Engineer: The target is a helix-turn-helix domain-containing protein from the Terrabacteria group.

Target sequence: MSTTMNPEKRRAELAHFLRNRRSRLAPTQVGLPEAGRRRTPGLRREEVATLANVSVTWYTWLEQGRDIKVSVPVLEGIGRCIIVP

Starting nanobody, numbered sequentially along the chain: QVQLVESGGGLVQAGDSLRVSCAGSGFTIAYYNLGWFRQAPGKEREFVASIDVTGSTDYADSVRGRFTISRDNAESMMYLQMNSLKPEDTAVYYCAAASFLNLDLDNEKNYKYWGQGTQVTVSS

This is the structural model for those sequences.
Amino acid sequence: MSTTMNPEKRRAELAHFLRNRRSRLAPTQVGLPEAGRRRTPGLRREEVATLANVSVTWYTWLEQGRDIKVSVPVLEGIGRCIIVP
Amino acid sequence: QVQLVESGGGLVQAGDSLRVSCAGSGFTIAYYNLGWFRQAPGKEREFVASIDVTGSTDYADSVRGRFTISRDNAESMMYLQMNSLKPEDTAVYYCAAASFLNLDLDNEKNYKYWGQGTQVTVSS
Repeated sequence: MSTTMNPEKRRAELAHFLRNRRSRLAPTQVGLPEAGRRRTPGLRREEVATLANVSVTWYTWLEQGRDIKVSVPVLEGIGRCIIVP
Repeated sequence: QVQLVESGGGLVQAGDSLRVSCAGSGFTIAYYNLGWFRQAPGKEREFVASIDVTGSTDYADSVRGRFTISRDNAESMMYLQMNSLKPEDTAVYYCAAASFLNLDLDNEKNYKYWGQGTQVTVSS
């Protein structure tokens, strides 16, 4: 019998997962030119949103752990940016 | 059309090994967390094993140490290697997929796509 996770905790764990994966990516791994020094490590939310063809507002809501539905094309767009072998 | 198709089930003796496979089509398997569930006659379907998009695995206590889940994203396949099989492992085994946004992988309600199952029968 599985233990039911608190929905709020599950969404927080997802938000952490997404932010952690985004912060580990170099621009060149996702097809962006290497910029010299960057002020923050990894990709910005705007960069992920652009690559996944979604609005920055929508992607920010996903990272904040909001309960939103994700279509297959959007899932795969985010996947190309976030899931790196 | 998203499809998952299990194969490799059969009749084996207690103590034997068996590998069941799950072929995915109609989607990019790499962006999905994957799981195996099983249902014995007269019982509720139960979690067996999961593997997420990073390759991290989890197992039900009843199979830990005996079963190994793996994935091959290039071939769109998932596997369950079952060693030291027991009669209580007799069940229909189902593969399932959930988007990588679902992290609670032992809960069957989080899986969107399901195969039709493959029968594994372990005789004493």

Analyst: Every structure and binding outcome here comes from computation, not experiment.

Engineer: The first step is F27Y/L101H/L103M, in CDR1 and CDR3. What happens?

Analyst: It is predicted to be tolerated, with no net change. Binder residue 27 loses a marginal contact with target Glu76. His101 keeps target Val70 and hydrogen-bonds to the Ile68 backbone, but gives up leucine's contacts with Leu14, Leu62 and Leu75. Residue 103 moves from target Glu13 and Leu14 to Pro7, Arg10 and Arg11. New polar contacts may offset lost hydrophobic ones. The starting sequence remains the working design.

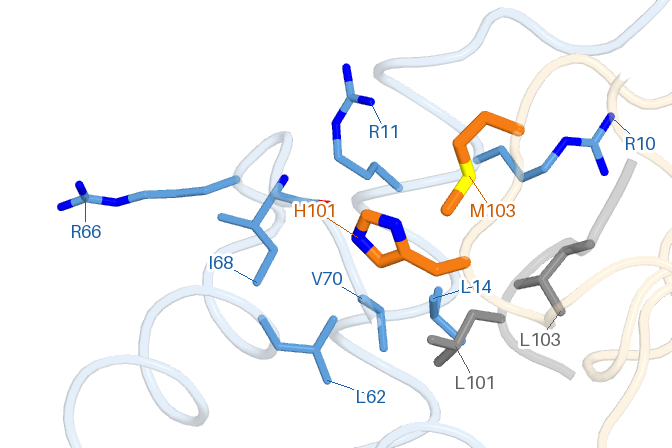
L101H and L103M near target Arg10, Leu14, Ile68 and Val70, with old side chains gray, new ones orange and target residues blue. Only one of the repeated predictions is pictured each time, with dashes for its possible hydrogen bonds; only those that persist from model to model count as bonds in the text.

Engineer: What about D106N, in CDR3?

Analyst: The modelled interaction is about the same. The binder's aspartate rests against target Ser2, while the neutral asparagine hydrogen-bonds to the Thr3 backbone. This terminal loop seems to accept either small polar residue, and Asp106 stays.

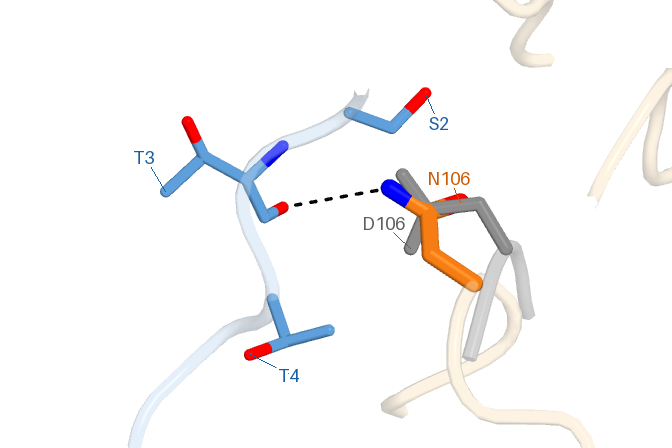
D106N beside target Ser2, Thr3 and Thr4.

Engineer: And L103V alone?

Analyst: That is predicted to be tolerated, but brings no gain and is not kept. The shorter valine leaves target Glu13 and Leu14 for Pro7, Arg10 and Arg11, with a backbone hydrogen bond to Arg10. Binder Asp58 gains a salt bridge to that arginine, while binder Leu101 loses target Leu75, among other exchanges that appear to cancel.

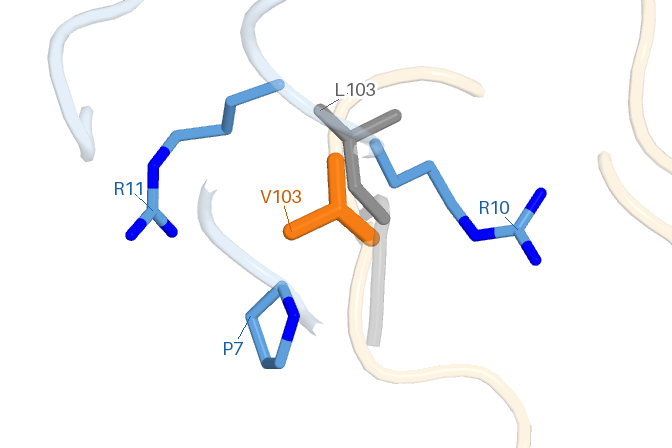
L103V near target Pro7, Arg10 and Arg11, with the old binder overlaid on the new pose.

Engineer: How does Y32I fare in CDR1?

Analyst: The modelled interaction gets weaker, so Tyr32 stays. That binder ring lies against target Leu75, and the variant has no reliable placement. Isoleucine is hydrophobic too, so the tyrosine's reach, flat face or hydroxyl may be what matters.

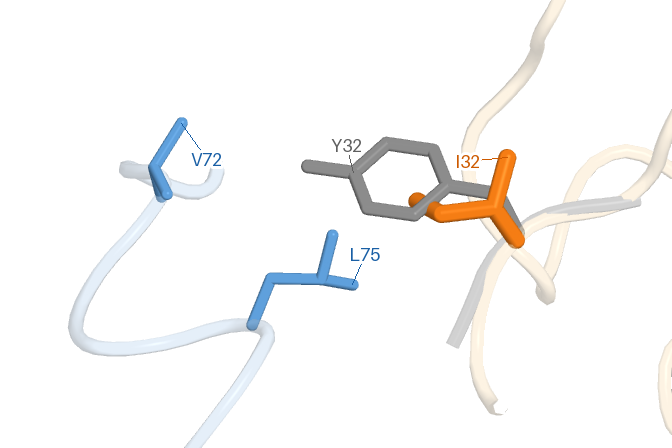
Y32I near target Val72 and Leu75, with the variant overlaid on the earlier pose.

Engineer: What does F100H do in CDR3?

Analyst: It is predicted to be severely damaging and is dropped. Binder Phe100 sits among target Phe17, Leu75, Ile78, Gly79 and Ile83, a hydrophobic patch formed by helices. The variant's position is too uncertain to read contacts from, but a smaller, more polar ring probably suits that patch poorly.

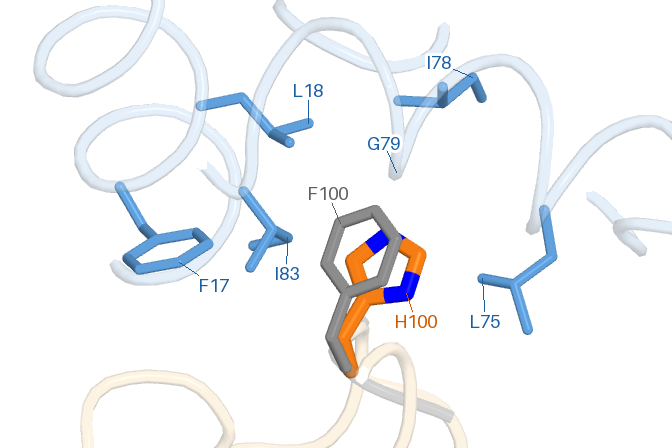
F100H among target Phe17, Leu75, Ile78 and Ile83, with the variant overlaid on the earlier pose.

Engineer: Next is T54A/S99T/L103I, across CDR2 and CDR3.

Analyst: Together they weaken the modelled interaction, and none is kept. Beforehand, binder Thr54 grazes target Phe17, Ser99 meets target Leu75, and Leu103 lies against target Glu13 and Leu14. No dependable arrangement emerges afterwards, and the loss cannot be assigned to any one substitution.

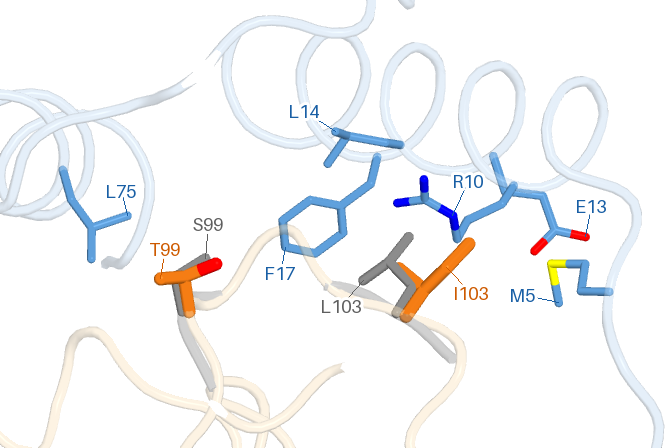
L103I and S99T near target Glu13, Leu14 and Leu75, with the variant overlaid on the earlier pose.

Engineer: What about Y31F/Y32K/F100H?

Analyst: The modelled interaction gets much weaker. This changes three binder rings that meet one target helix: Tyr31 at Glu76, Gly79, Arg80 and Ile83, and Tyr32 and Phe100 around Leu75. The variant cannot be placed reliably. F100H alone could account for the loss, so this says little about the other two. The working design stands.

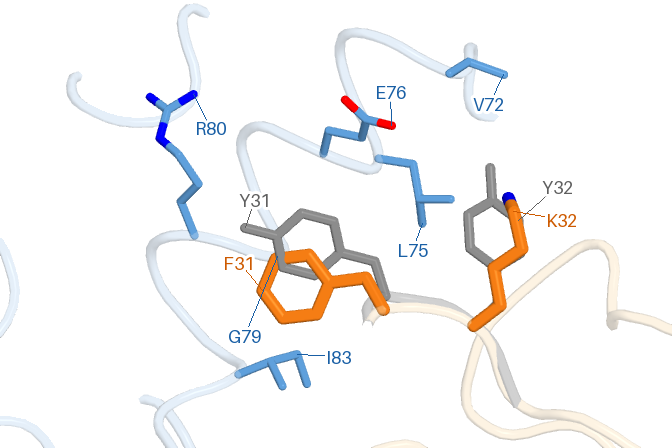
Y31F and Y32K near target Leu75, Glu76, Arg80 and Ile83, with the variant overlaid on the earlier pose.

Engineer: And Y31I by itself?

Analyst: It is predicted to be damaging, so Tyr31 remains. The binder's tyrosine spreads along the target helix from Glu76 to Ile83, whereas the variant's contacts are uncertain. Isoleucine branches right beside the backbone and may fit this surface awkwardly.

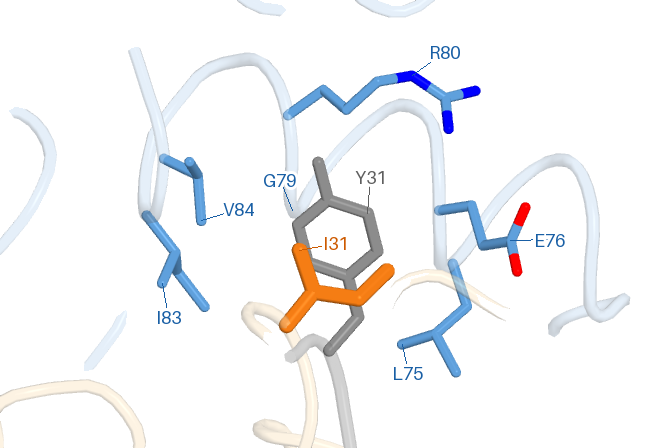
Y31I near target Glu76, Gly79, Arg80 and Ile83.

Engineer: How about V53I/F100Y/D104E, in CDR2 and CDR3?

Analyst: The set is predicted to be tolerated, with no improvement to carry forward. Binder residue 53 moves from target Ile83 to Leu14 and Phe17. Tyr100 keeps target Leu75 and Ile83, trades its other contacts for Leu14, and hydrogen-bonds to the Leu75 backbone. Glu104 reaches target Pro7, where aspartate only skims Met5 and Arg10. In this combination the patch accepts tyrosine, perhaps because it retains a six-membered ring and its hydroxyl finds a partner.

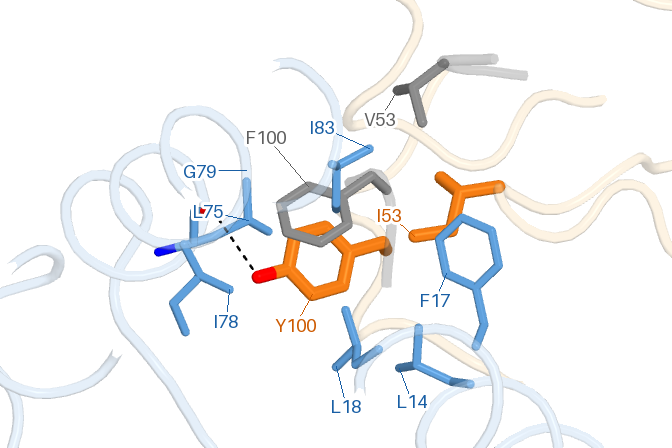
F100Y and V53I among target Leu14, Phe17, Leu75 and Ile83.

Engineer: What comes of V53I/L103V/K112R, in the same two loops?

Analyst: The modelled interaction gets stronger, and this becomes the working design. Binder Ile53 again swaps target Ile83 for Leu14 and Phe17, and Val103 settles by target Pro7, Arg10 and Arg11. Arg112 reaches target Val72, where lysine has no lasting contact. Binder Asp58 also pairs with target Arg10, and binder Tyr31 hydrogen-bonds to the target's Arg80 backbone, though binder Thr28 and Leu101 each lose a contact. Wider coverage may explain the gain, but no single substitution can take the credit.

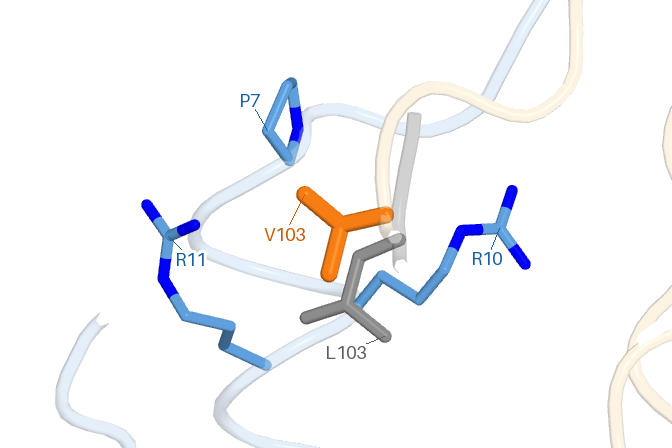
L103V near target Pro7, Arg10 and Arg11, with the old binder overlaid on the new pose.

Engineer: Now S99T alone, in CDR3?

Analyst: It is predicted to be advantageous and joins the working design. Both serine and threonine touch target Leu75, so there is no new partner. The extra methyl may fit more snugly against that leucine or steady the loop. Its earlier appearance in a weaker trio shows how little a combination reveals about each member.

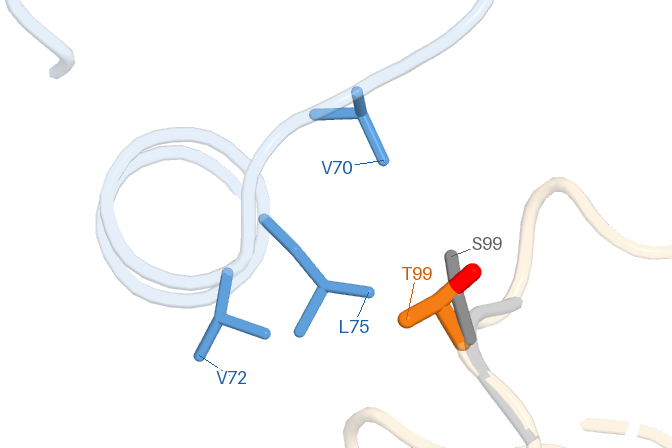
S99T near target Val70, Val72 and Leu75.

Engineer: What does V103I do from here?

Analyst: The modelled interaction gets far weaker, so Val103 stays. Like the valine, the binder's isoleucine meets target Pro7, Arg10 and Arg11 and keeps the backbone hydrogen bond to Arg10. Binder Leu101 even regains target Leu75. The contacts do not explain the loss, and size alone is a poor explanation, since leucine and methionine are accommodated in earlier designs.

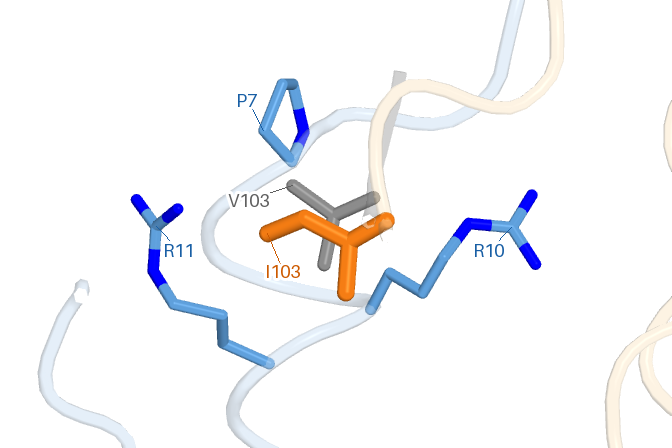
V103I beside target Pro7, Arg10 and Arg11.

Engineer: And T54F/V103I/D104Q?

Analyst: That is predicted to be strongly damaging and is discarded. In the working design, binder Thr54 contacts target Phe17, Val103 lies by target Arg10, and Asp104 brushes target Pro7. No trustworthy pose is found for the variant. V103I may be enough to cause this, leaving the bulky phenylalanine and neutral glutamine unjudged.

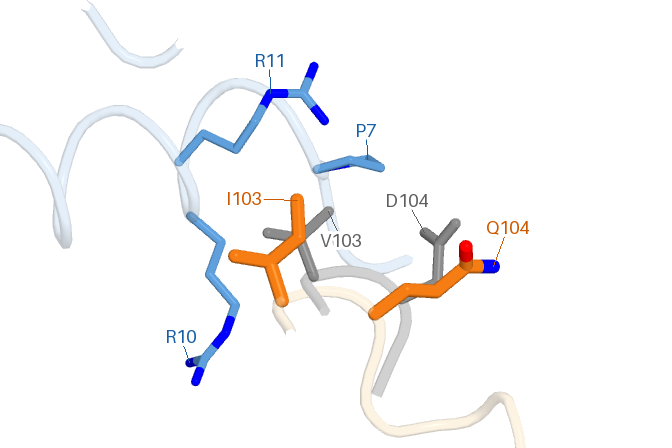
V103I and D104Q near target Pro7, Arg10 and Arg11.

Engineer: What about T28P, in CDR1?

Analyst: It is predicted to be tolerated, with no benefit, so Thr28 stays. That binder residue has already lost its original backbone hydrogen bond to target Glu76, and neither it nor proline holds a persistent contact. Binder Leu101 picks up target Leu75, and the loop seems to accept proline's rigidity.

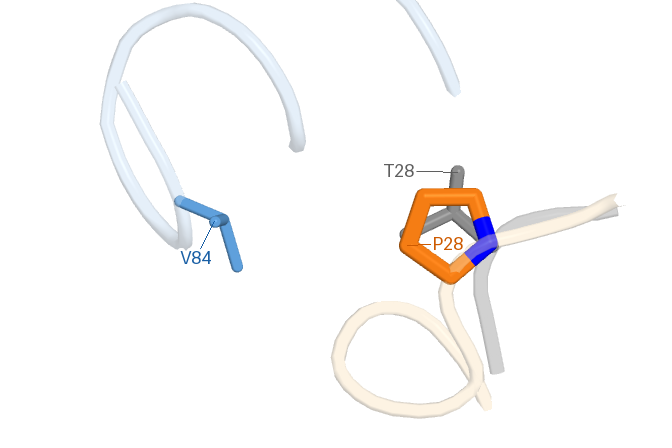
T28P with target Val84.

Engineer: How does Y31L fare?

Analyst: The modelled interaction is essentially unchanged. The binder's leucine keeps target Gly79, Ile83 and Val84, but loses tyrosine's contacts with Leu75, Glu76 and Arg80, including the hydrogen bond. Binder Leu101 trades target Val70 for Leu75. Hydrophobic cover around target Ile83 may therefore suffice without a ring. Leucine branches farther out than isoleucine, which could explain their different outcomes, though the backgrounds differ too. Tyr31 is retained.

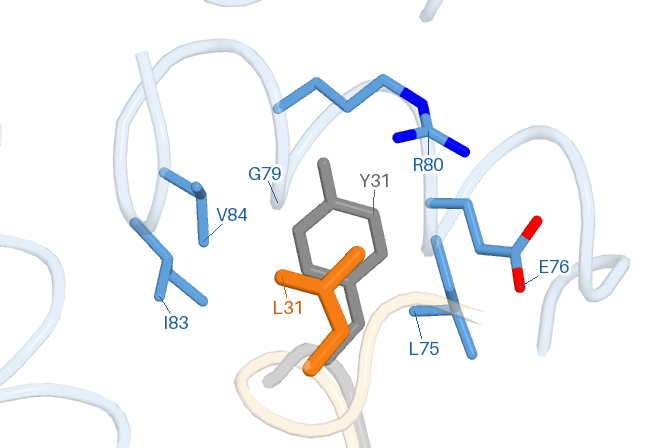
Y31L near target Gly79, Arg80, Ile83 and Val84.

Engineer: What about T57I, in CDR2?

Analyst: This substitution is predicted to be advantageous and enters the working design. Neither threonine nor isoleucine has a sustained target contact, and binder Asp61 loses a hydrogen bond to target Thr3, so the contacts do not account for the gain. An indirect effect on the neighbouring binder residues Ser56 and Asp58 is possible, but speculative.

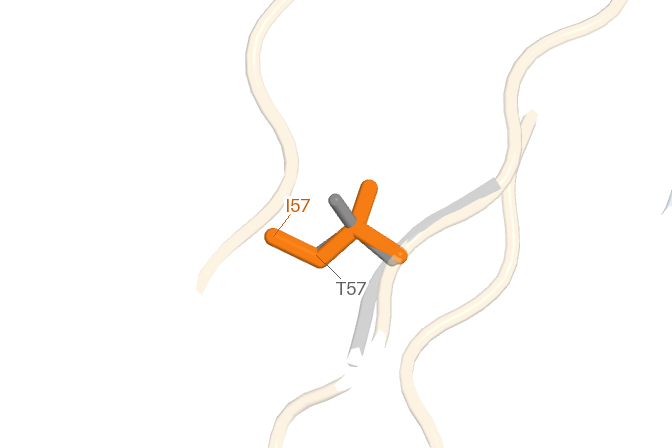
T57I, with no target residue close enough to be drawn.

Engineer: And D104E alone, in CDR3?

Analyst: It is predicted to be tolerated, leaving the interaction level. The longer glutamate rests against target Pro7, which aspartate hardly reaches. That extra contact seems to add little, and binder Asp104 stays.

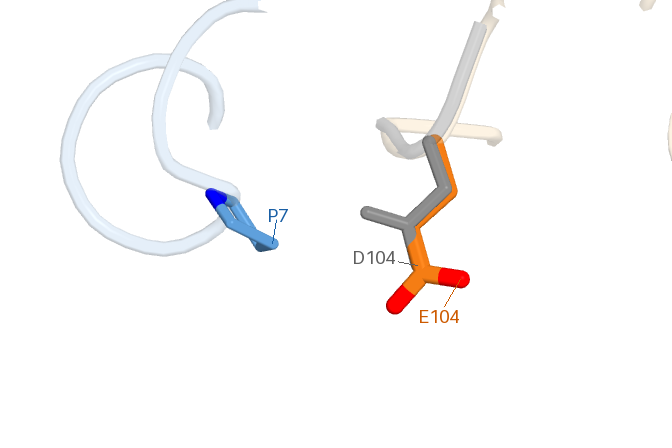
D104E beside target Pro7.

Engineer: Which design comes out best overall?

Analyst: The one carrying V53I/T57I/S99T/L103V/K112R. Its modelled interaction is far stronger than the starting design's, although confidence in the interface is only moderate.

Final sequence: QVQLVESGGGLVQAGDSLRVSCAGSGFTIAYYNLGWFRQAPGKEREFVASIDITGSIDYADSVRGRFTISRDNAESMMYLQMNSLKPEDTAVYYCAAATFLNVDLDNEKNYRYWGQGTQVTVSS

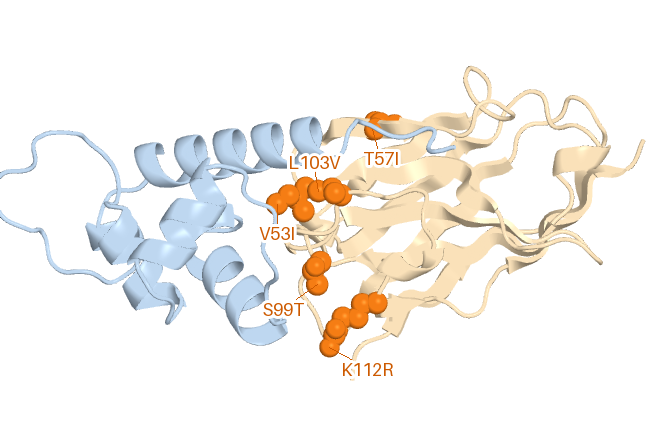
The whole final complex, with the target pale blue, the binder pale orange and side chains that differ from the start as orange spheres.

Engineer: What does this target want from a binder?

Analyst: The predictions favor hydrophobic cover of its helices. Binder Phe100 is central, meeting target Leu14, Leu75, Ile78 and Ile83, and tyrosine is a plausible alternative. Around it, the binder does well with tyrosine or leucine at 31 near target Ile83, tyrosine at 32 against target Leu75 and Glu76, and threonine at 99 beside that same leucine. Binder Ile53 covers target Leu14 and Phe17, Leu101 lies along target Leu62 and the Ile68 to Val70 loop, and Arg112 reaches target Val72, though none of these is assessed alone.

Toward the target's N-terminus, the favored design is more polar. Binder Asp52 and Asp58 form salt bridges with target Arg10, although Asp52 also sits near the like-charged target Glu13. Binder Val103 adds a backbone hydrogen bond to that arginine, Ser56 hydrogen-bonds to target Glu13, and Asp106 to target Ser2 and Thr3. Away from direct contact, isoleucine is preferred at binder position 57.

The predictions argue against histidine at binder position 100 and isoleucine at 31, 32 or 103. Hydrophobicity alone is not enough, and an added contact does not by itself mean stronger predicted binding.